Client: My target is a PepSY domain-containing protein from Hymenobacter, possibly just one domain of it. The site covers several strands, nearby loops and part of a helix.

Target sequence: MSSIPSRQPASTAAAASTEAQARAAVVRFVMQQPNAALYQLDSARVLEVDDHWQILVPRTDWAGRMPNKAAFDVDKQTGAVSPLAVK

Starting nanobody: QVQLQESGGGLVQAGGSLRLSCAVSGSIDSFDVLGWYRQAPGKQREFVASIIGGIYIRYRDSVKGRFTISRDNAKNTVYLQMNSLKPEDTAVYYCNAANLSVGFSTSSERYWGQGTQVTVSS

In silico complex, binder last:
Amino acid sequence: MSSIPSRQPASTAAAASTEAQARAAVVRFVMQQPNAALYQLDSARVLEVDDHWQILVPRTDWAGRMPNKAAFDVDKQTGAVSPLAVK
Amino acid sequence: QVQLQESGGGLVQAGGSLRLSCAVSGSIDSFDVLGWYRQAPGKQREFVASIIGGIYIRYRDSVKGRFTISRDNAKNTVYLQMNSLKPEDTAVYYCNAANLSVGFSTSSERYWGQGTQVTVSS
Repeated sequence: MSSIPSRQPASTAAAASTEAQARAAVVRFVMQQPNAALYQLDSARVLEVDDHWQILVPRTDWAGRMPNKAAFDVDKQTGAVSPLAVK
Repeated sequence: QVQLQESGGGLVQAGGSLRLSCAVSGSIDSFDVLGWYRQAPGKQREFVASIIGGIYIRYRDSVKGRFTISRDNAKNTVYLQMNSLKPEDTAVYYCNAANLSVGFSTSSERYWGQGTQVTVSS
């Protein structure tokens, strides 16, 4: 018996059709990370891009750097959160 | 006040290339997102490409591998290099810059250009 679920189903059951829902999806994603405390979630910046959200979250350990914000893509229909990588 | 001016559109044969430019009257470094959208007649405007947080790049799936977004900070200009053009790429292309207020973010602030026509003949 697993006492710890491997993944909450929230991203598929919780559409992110609003900015508030998109922010909540990113919060849930970040809180699963071991370094969650470094993300300044209250300072997140959100942009609507068609059927997705782009969310930029400052990191305290990235102050004065490029990039200084972590970027996430959120699907409006599914609530799925995908961190964006620097290329 | 921020102004965006697109250029570089025109008529091109399928398989051809065009480079669009977007001159920005303010510093492009100050924007959270710089991007390109397009709108074909009778269709909704759709996302094409963006530079997010100054460094993260995202493309619409149908243009990935054919289009390249870039910027020149010294010229305050955003580019869209469009290769292997198809008739389906025919649209008015709009440059977009988005910025959020310092401090708590409640909504994005978006600026749009007037658009430049791209027509791809078969």

Consultant: Every structure here is a model, and every binding outcome is a prediction drawn from those models. Numbering runs sequentially along each chain. Substitutions are always in the binder, and each mutant is compared with the parent, the best design so far.

Client: In CDR3, L100 rests on target R45 and V46, while R110 lies against L47 and hydrogen-bonds to the E48 backbone. True or false: L100Q/R110I would favor binding.

Consultant: False; it is predicted to disfavor binding. No reliable complex emerges. Losing the leucine's nonpolar packing or the arginine's hydrogen bond could be responsible.

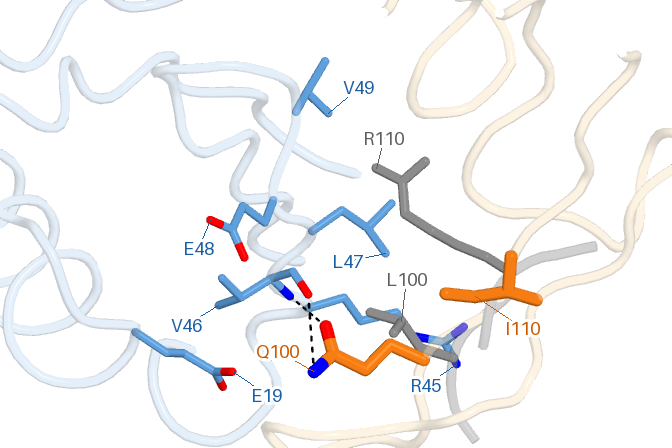
L100Q/R110I near target R45, V46, L47 and E48, with old side chains gray, new ones orange and target residues blue. Only one of the repeated predictions is pictured each time, with dashes for its possible hydrogen bonds; only those that persist from model to model count as bonds in the text.

Client: Y56 in CDR2 contacts target P67, A71 and L84 to V86, and hydrogen-bonds to the K69 backbone. F104 has no steady partner. Does Y56V/F104Y leave affinity intact?

Consultant: No, predicted affinity drops, and the binder's placement becomes uncertain. Valine probably cannot replace the ring's reach or its hydroxyl.

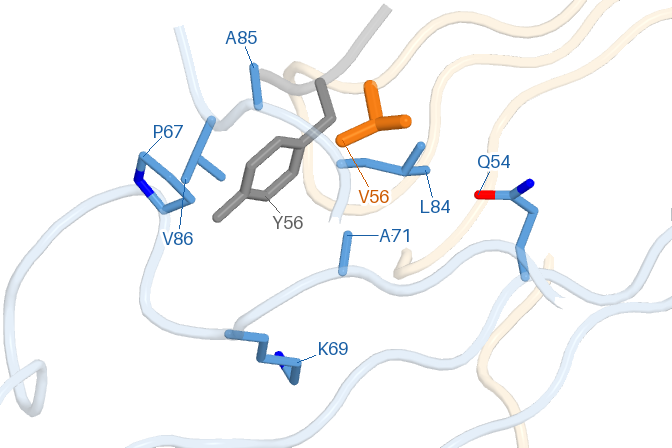
Y56V beside target P67, K69, A71 and V86.

Client: I52 sits against target Q54 and L56; S107 makes no lasting contact. Can I52T/S107D be regarded as beneficial?

Consultant: No, it is predicted to be detrimental, with no trustworthy docking. Threonine may be too polar beside target L56, though the added charge could also matter.

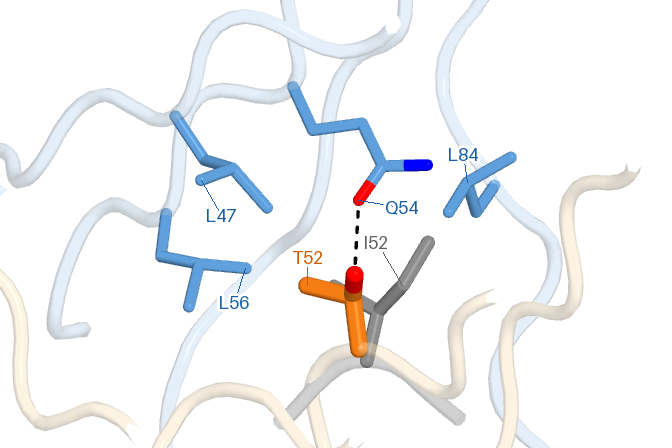
I52T near target Q54 and L56.

Client: V33 in CDR1 touches target L47, and Y56 fills its patch around P67 and V86. What is the expected effect of V33Y/Y56L?

Consultant: It is expected to diminish binding, and the complex is unresolved. Tyrosine may crowd target L47, while leucine cannot supply the hydrogen bond to K69.

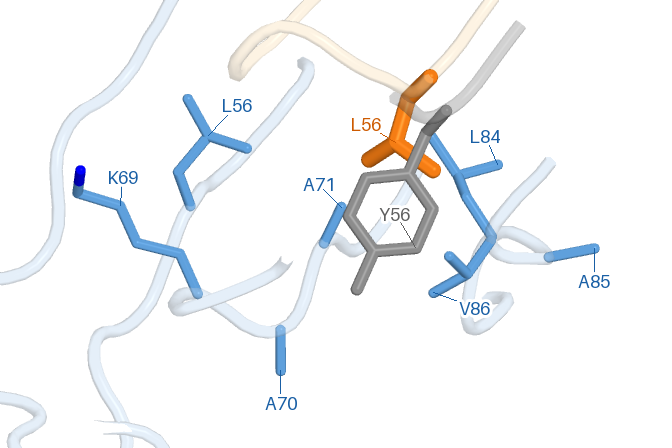
Y56L beside target K69, A71, L84 and V86.

Client: G103 has no regular contact, whereas Y56 bonds to target K69. Gain, loss or no change from Y56I/G103K?

Consultant: A predicted loss, again without a dependable arrangement. Hydrophobicity alone seems insufficient at 56, although the lysine may contribute.

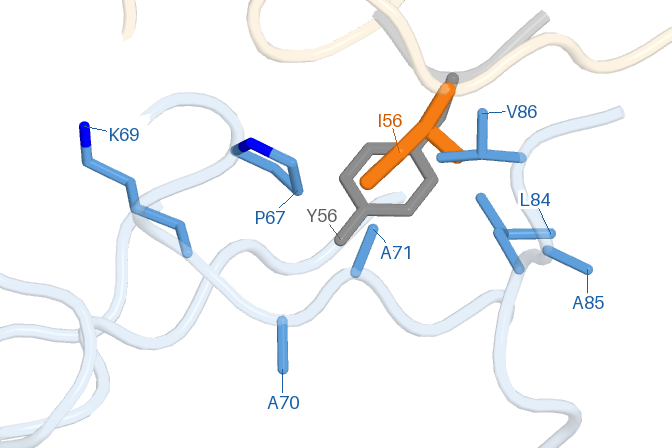
Y56I among target P67, K69, A71 and V86.

Client: I55 leans on target P67 and V86, and V102 grazes R45. Would you expect I55V/V102P to loosen the hold?

Consultant: No, the predicted hold tightens greatly, making this the parent. V55 adds target M66. P102 meets target S43 and R45, and the backbones of P102 and G103 hydrogen-bond to R23. Binder D32 gains a salt bridge with target K69, while R110 loses its E48 bond. Proline may stiffen CDR3 in a useful shape, but neither substitution is isolated.

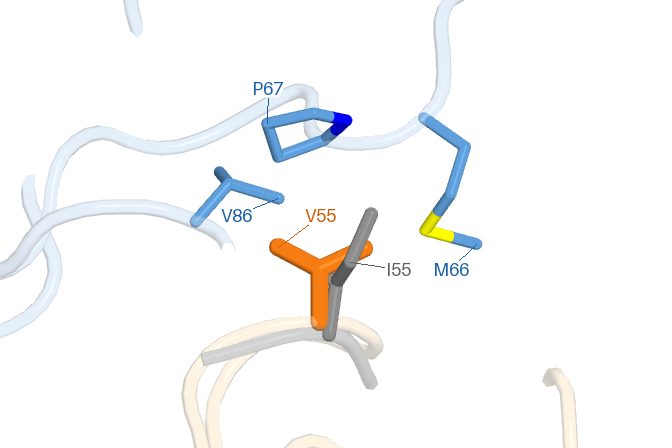
I55V against target M66, P67 and V86.

Client: L100 now contacts target R45 and L47, and S105 hydrogen-bonds to E19. True or false: L100Y/S105N would favor binding.

Consultant: False; it is predicted to disfavor binding strongly. Y100 adds target V46, L56 and a backbone bond to R45, but N105 leaves E19, and P102 and G103 lose contacts. The ring may gain its packing by displacing the loop.

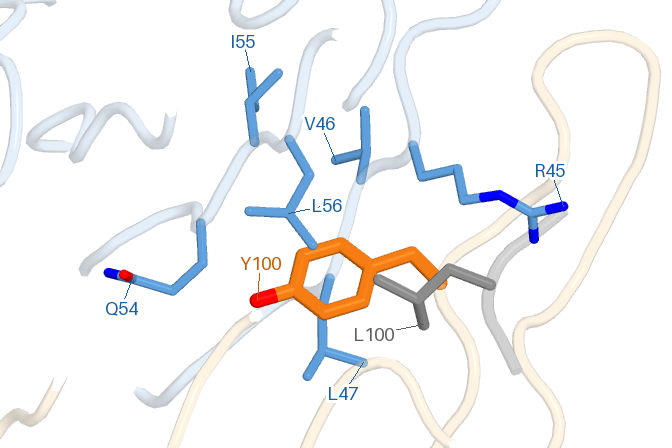
L100Y beside target R45, V46, L47 and L56.

Client: R58 forms a salt bridge with target D73 and touches Q54 and L84. P102 bonds to target R23, and S105 to E19. Does R58L/P102F/S105Y leave affinity intact?

Consultant: No, predicted affinity falls sharply, and no convincing complex forms. The salt bridge, the proline's rigidity and the serine's hydroxyl go together, so the cause is unclear.

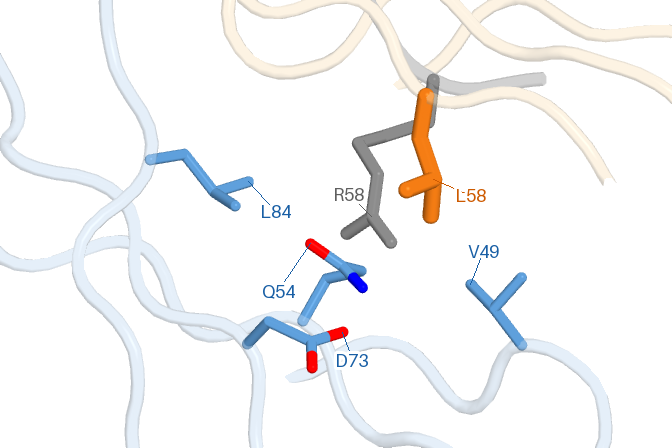
R58L near target Q54, D73 and L84.

Client: Y56 bonds to target K69, S105 bonds to E19, and R110 only brushes L47. Can Y56S/S105Y/R110M be regarded as beneficial?

Consultant: No, it is predicted to be highly detrimental, with the position of the binder in doubt. Serine keeps a hydroxyl at 56 but probably leaves the ring's space empty.

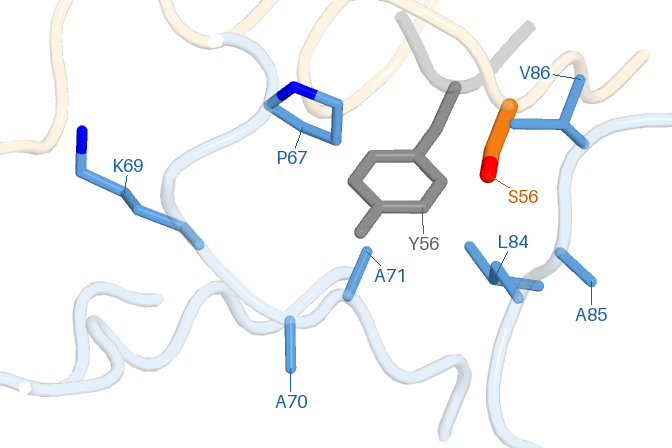
Y56S among target P67, K69, A71 and V86.

Client: G53 skims target L56, M66 and P67, while R58 pairs with D73. What is the expected effect of G53A/R58W?

Consultant: It is expected to enhance binding and becomes the parent. A53 remains a light contact, and binder I52 slips off target Q54. W58 lies across target Q54, D73 and L84. The salt bridge is evidently dispensable here, perhaps because the broad ring compensates, though alanine may also help.

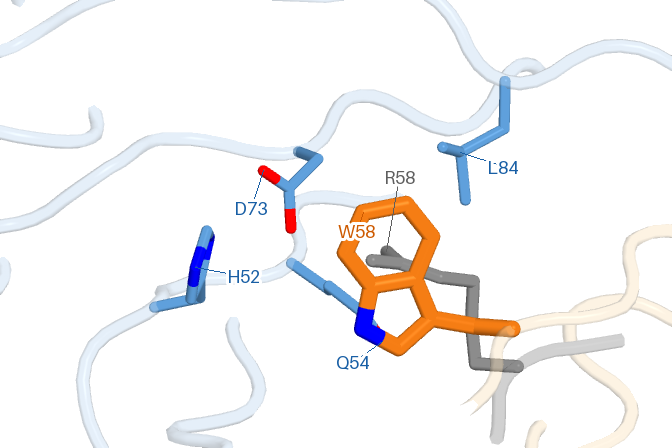
R58W against target Q54, D73 and L84.

Client: L100 contacts target R45, L47 and L56. The G103 backbone bonds to target R23, and F104 grazes E19 and R23. Gain, loss or no change from L100M/G103S/F104I?

Consultant: A predicted gain, and the new parent. M100 keeps the backbone bond to target R45 and extends to V46, Q54 and I55. I104 settles on target E19 and A20, although S103 loses the R23 bond. Binder D32 switches its salt bridge from target K69 to R45, and binder R60 loses one with D50. Flexible methionine plausibly follows the strands' surface better, but the credit is shared.

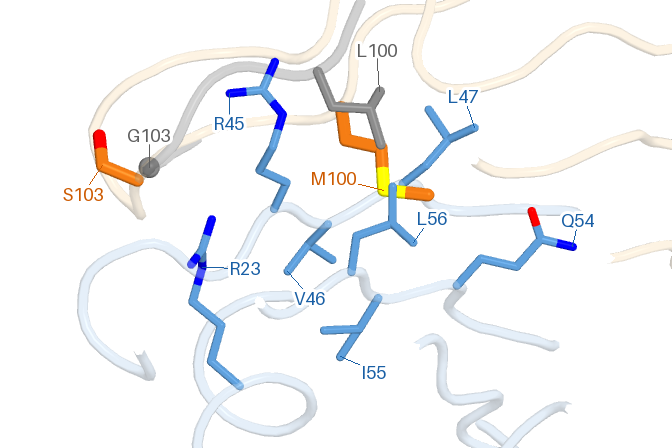
L100M/G103S near target R23, R45, V46, Q54 and I55.

Client: A98 touches target L47, and N99 hardly reaches R45. Would you expect A98Y/N99Y to loosen the hold?

Consultant: Yes, it is predicted to loosen. Y98 still meets target L47, but Y99 finds no steady partner. Binder V33 loses L47, and D32 swings back to target K69. The added bulk probably pushes CDR1 aside.

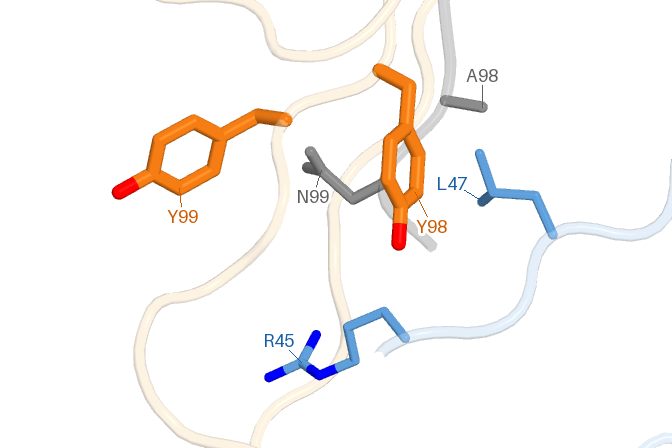
A98Y/N99Y near target R45 and L47.

Client: D32 pairs with target R45. V33 and R110 contact target L47, and R110 again bonds to the E48 backbone. True or false: D32N/V33I/R110W would favor binding.

Consultant: False; it is predicted to disfavor binding heavily, leaving no credible docking. Removing the salt bridge while crowding target L47 is a plausible cause.

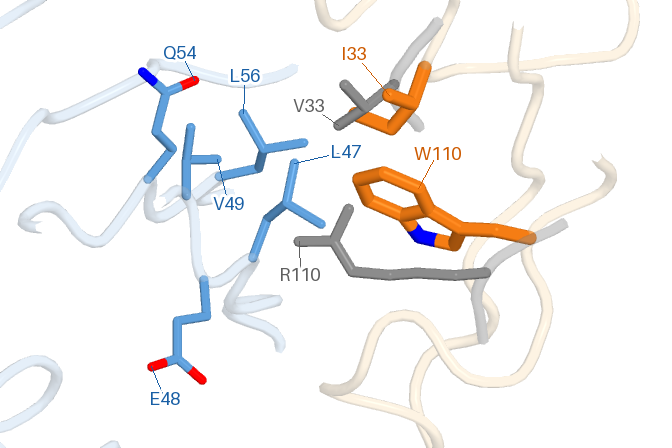
R110W/V33I around target L47 and E48.

Client: M100 spans target R45 to L47 and Q54 to L56, and R110 holds L47 and E48. Does M100W/R110A leave affinity intact?

Consultant: No, predicted affinity drops steeply. W100 covers the same residues without the backbone bond to target R45, and A110 loses contact. Binder S101 loses bonds to target E19 and R23, despite new contacts from I104. As with tyrosine at 100, a ring may distort the loop, though losing arginine could also hurt.

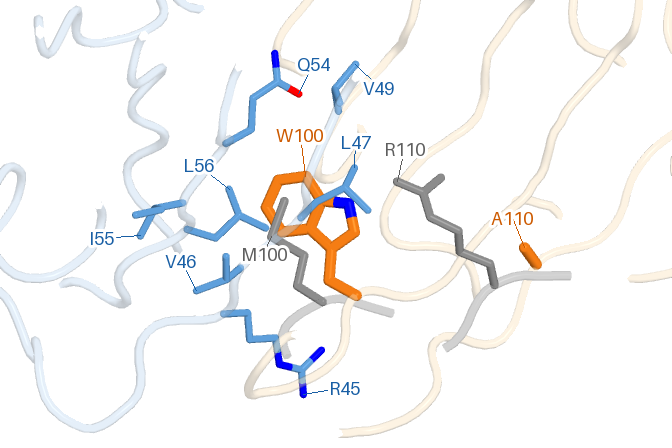
M100W/R110A near target R45, L47, Q54 and L56.

Client: I52 contacts target Q54 and L56, and W58 covers D73 and L84. Can I52V/W58K be regarded as beneficial?

Consultant: No, it is predicted to be about neutral, so the parent stays. V52 keeps only target L56, and K58 makes faint contacts. A new backbone bond between binder V55 and target K87 may offset those losses.

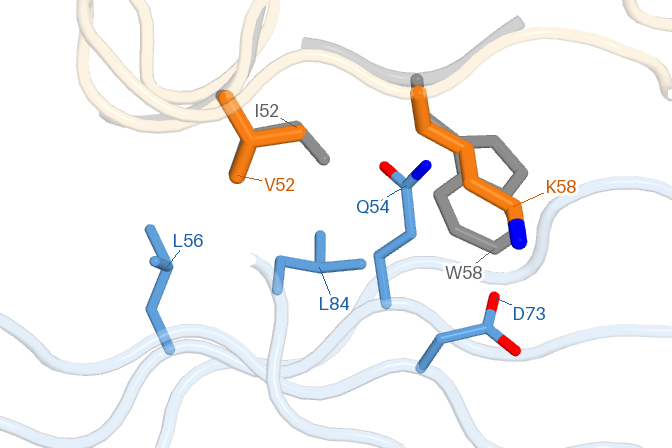
W58K/I52V beside target Q54, L56, D73 and L84.

Client: V33 rests on target L47, while S101 hydrogen-bonds to E19, R23 and the V46 backbone. What is the expected effect of V33G/S101N?

Consultant: It is expected to diminish binding greatly. G33 scarcely reaches target L47, N101 loses the serine's bonds, and binder I104 leaves the helix. Asparagine may be too large for that junction, while glycine removes packing.

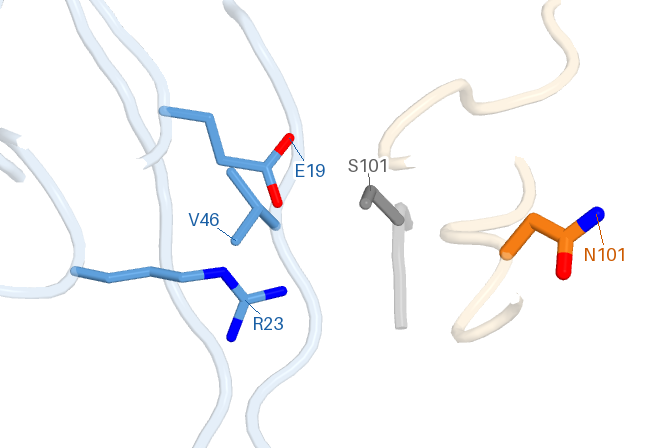
S101N near target E19, R23 and V46.

Client: Y56 occupies its patch by target K69, and P102 lightly touches R23, A44 and R45. Gain, loss or no change from Y56N/P102L?

Consultant: A large predicted loss. N56 retains only target A71 and L84. L102 rests on target R45, but binder S101 loses bonds to E19 and R23. A poorly filled patch and a floppier CDR3 could both contribute.

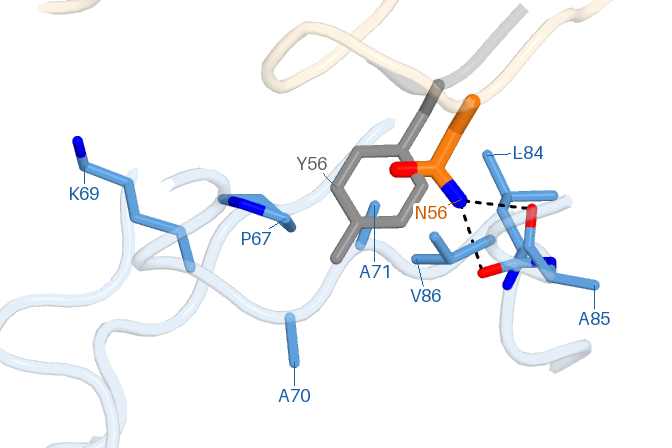
Y56N beside target K69, A71 and L84.

Client: Y56 bonds to target K69, S101 links E19, R23 and V46, and I104 lies on E19 and A20. Would you expect Y56L/S101E/I104V to loosen the hold?

Consultant: Yes, it is predicted to loosen considerably. L56 in the binder keeps only target A85 and V86. E101 retains just the backbone bond to target V46, and V104 shifts toward V46 and W53 while staying on E19. Glutamate may be repelled by E19, compounding the tyrosine's loss.

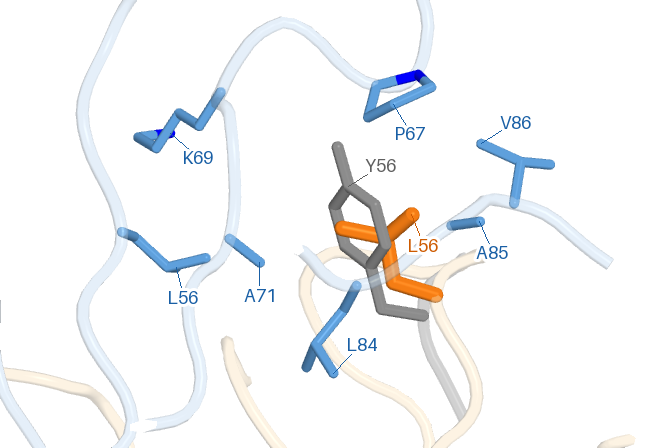
Y56L near target K69, A85 and V86.

Client: Which design is best overall?

Consultant: The one carrying G53A/I55V/R58W/L100M/V102P/G103S/F104I. It has a confidently modeled interface and is predicted to bind far better than the start.

Final sequence: QVQLQESGGGLVQAGGSLRLSCAVSGSIDSFDVLGWYRQAPGKQREFVASIIAGVYIWYRDSVKGRFTISRDNAKNTVYLQMNSLKPEDTAVYYCNAANMSPSISTSSERYWGQGTQVTVSS

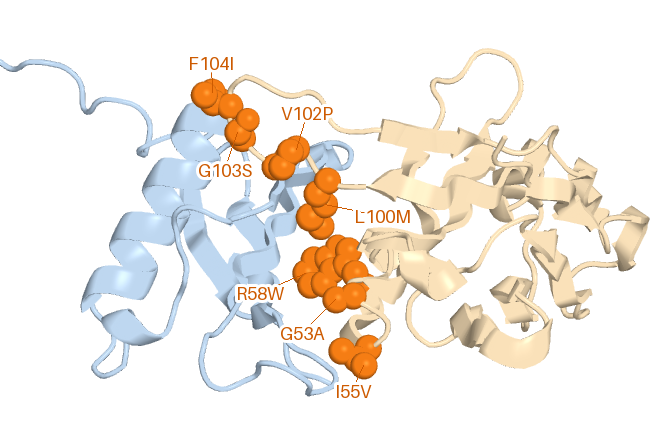
The final complex, with the target pale blue, the binder pale orange and side chains that differ from the start as orange spheres.

Client: What does this target want from a binder?

Consultant: Substitutions came in groups, so single-position preferences are inferences. In CDR2, the predictions favor tyrosine at 56, filling the patch between target P67 and V86 and bonding to the K69 backbone; every mutant replacing it fares worse. They favor compact nonpolar residues at 52, 53 and 55. Position 58 is more forgiving, with tryptophan or a long basic side chain tolerated.

In CDR3, they favor flexible methionine at 100 across the strands, small polar serine at 101 toward target E19 and R23, proline at 102, and isoleucine at 104 on the helix. Binder V33, A98 and R110 surround target L47, with acidic D32 pairing with R45. Unchanged framework F47 contacts target V49 and D50.

The predictions argue against rings at 100, added bulk around target L47, larger side chains at 101, and giving up Y56 or R110.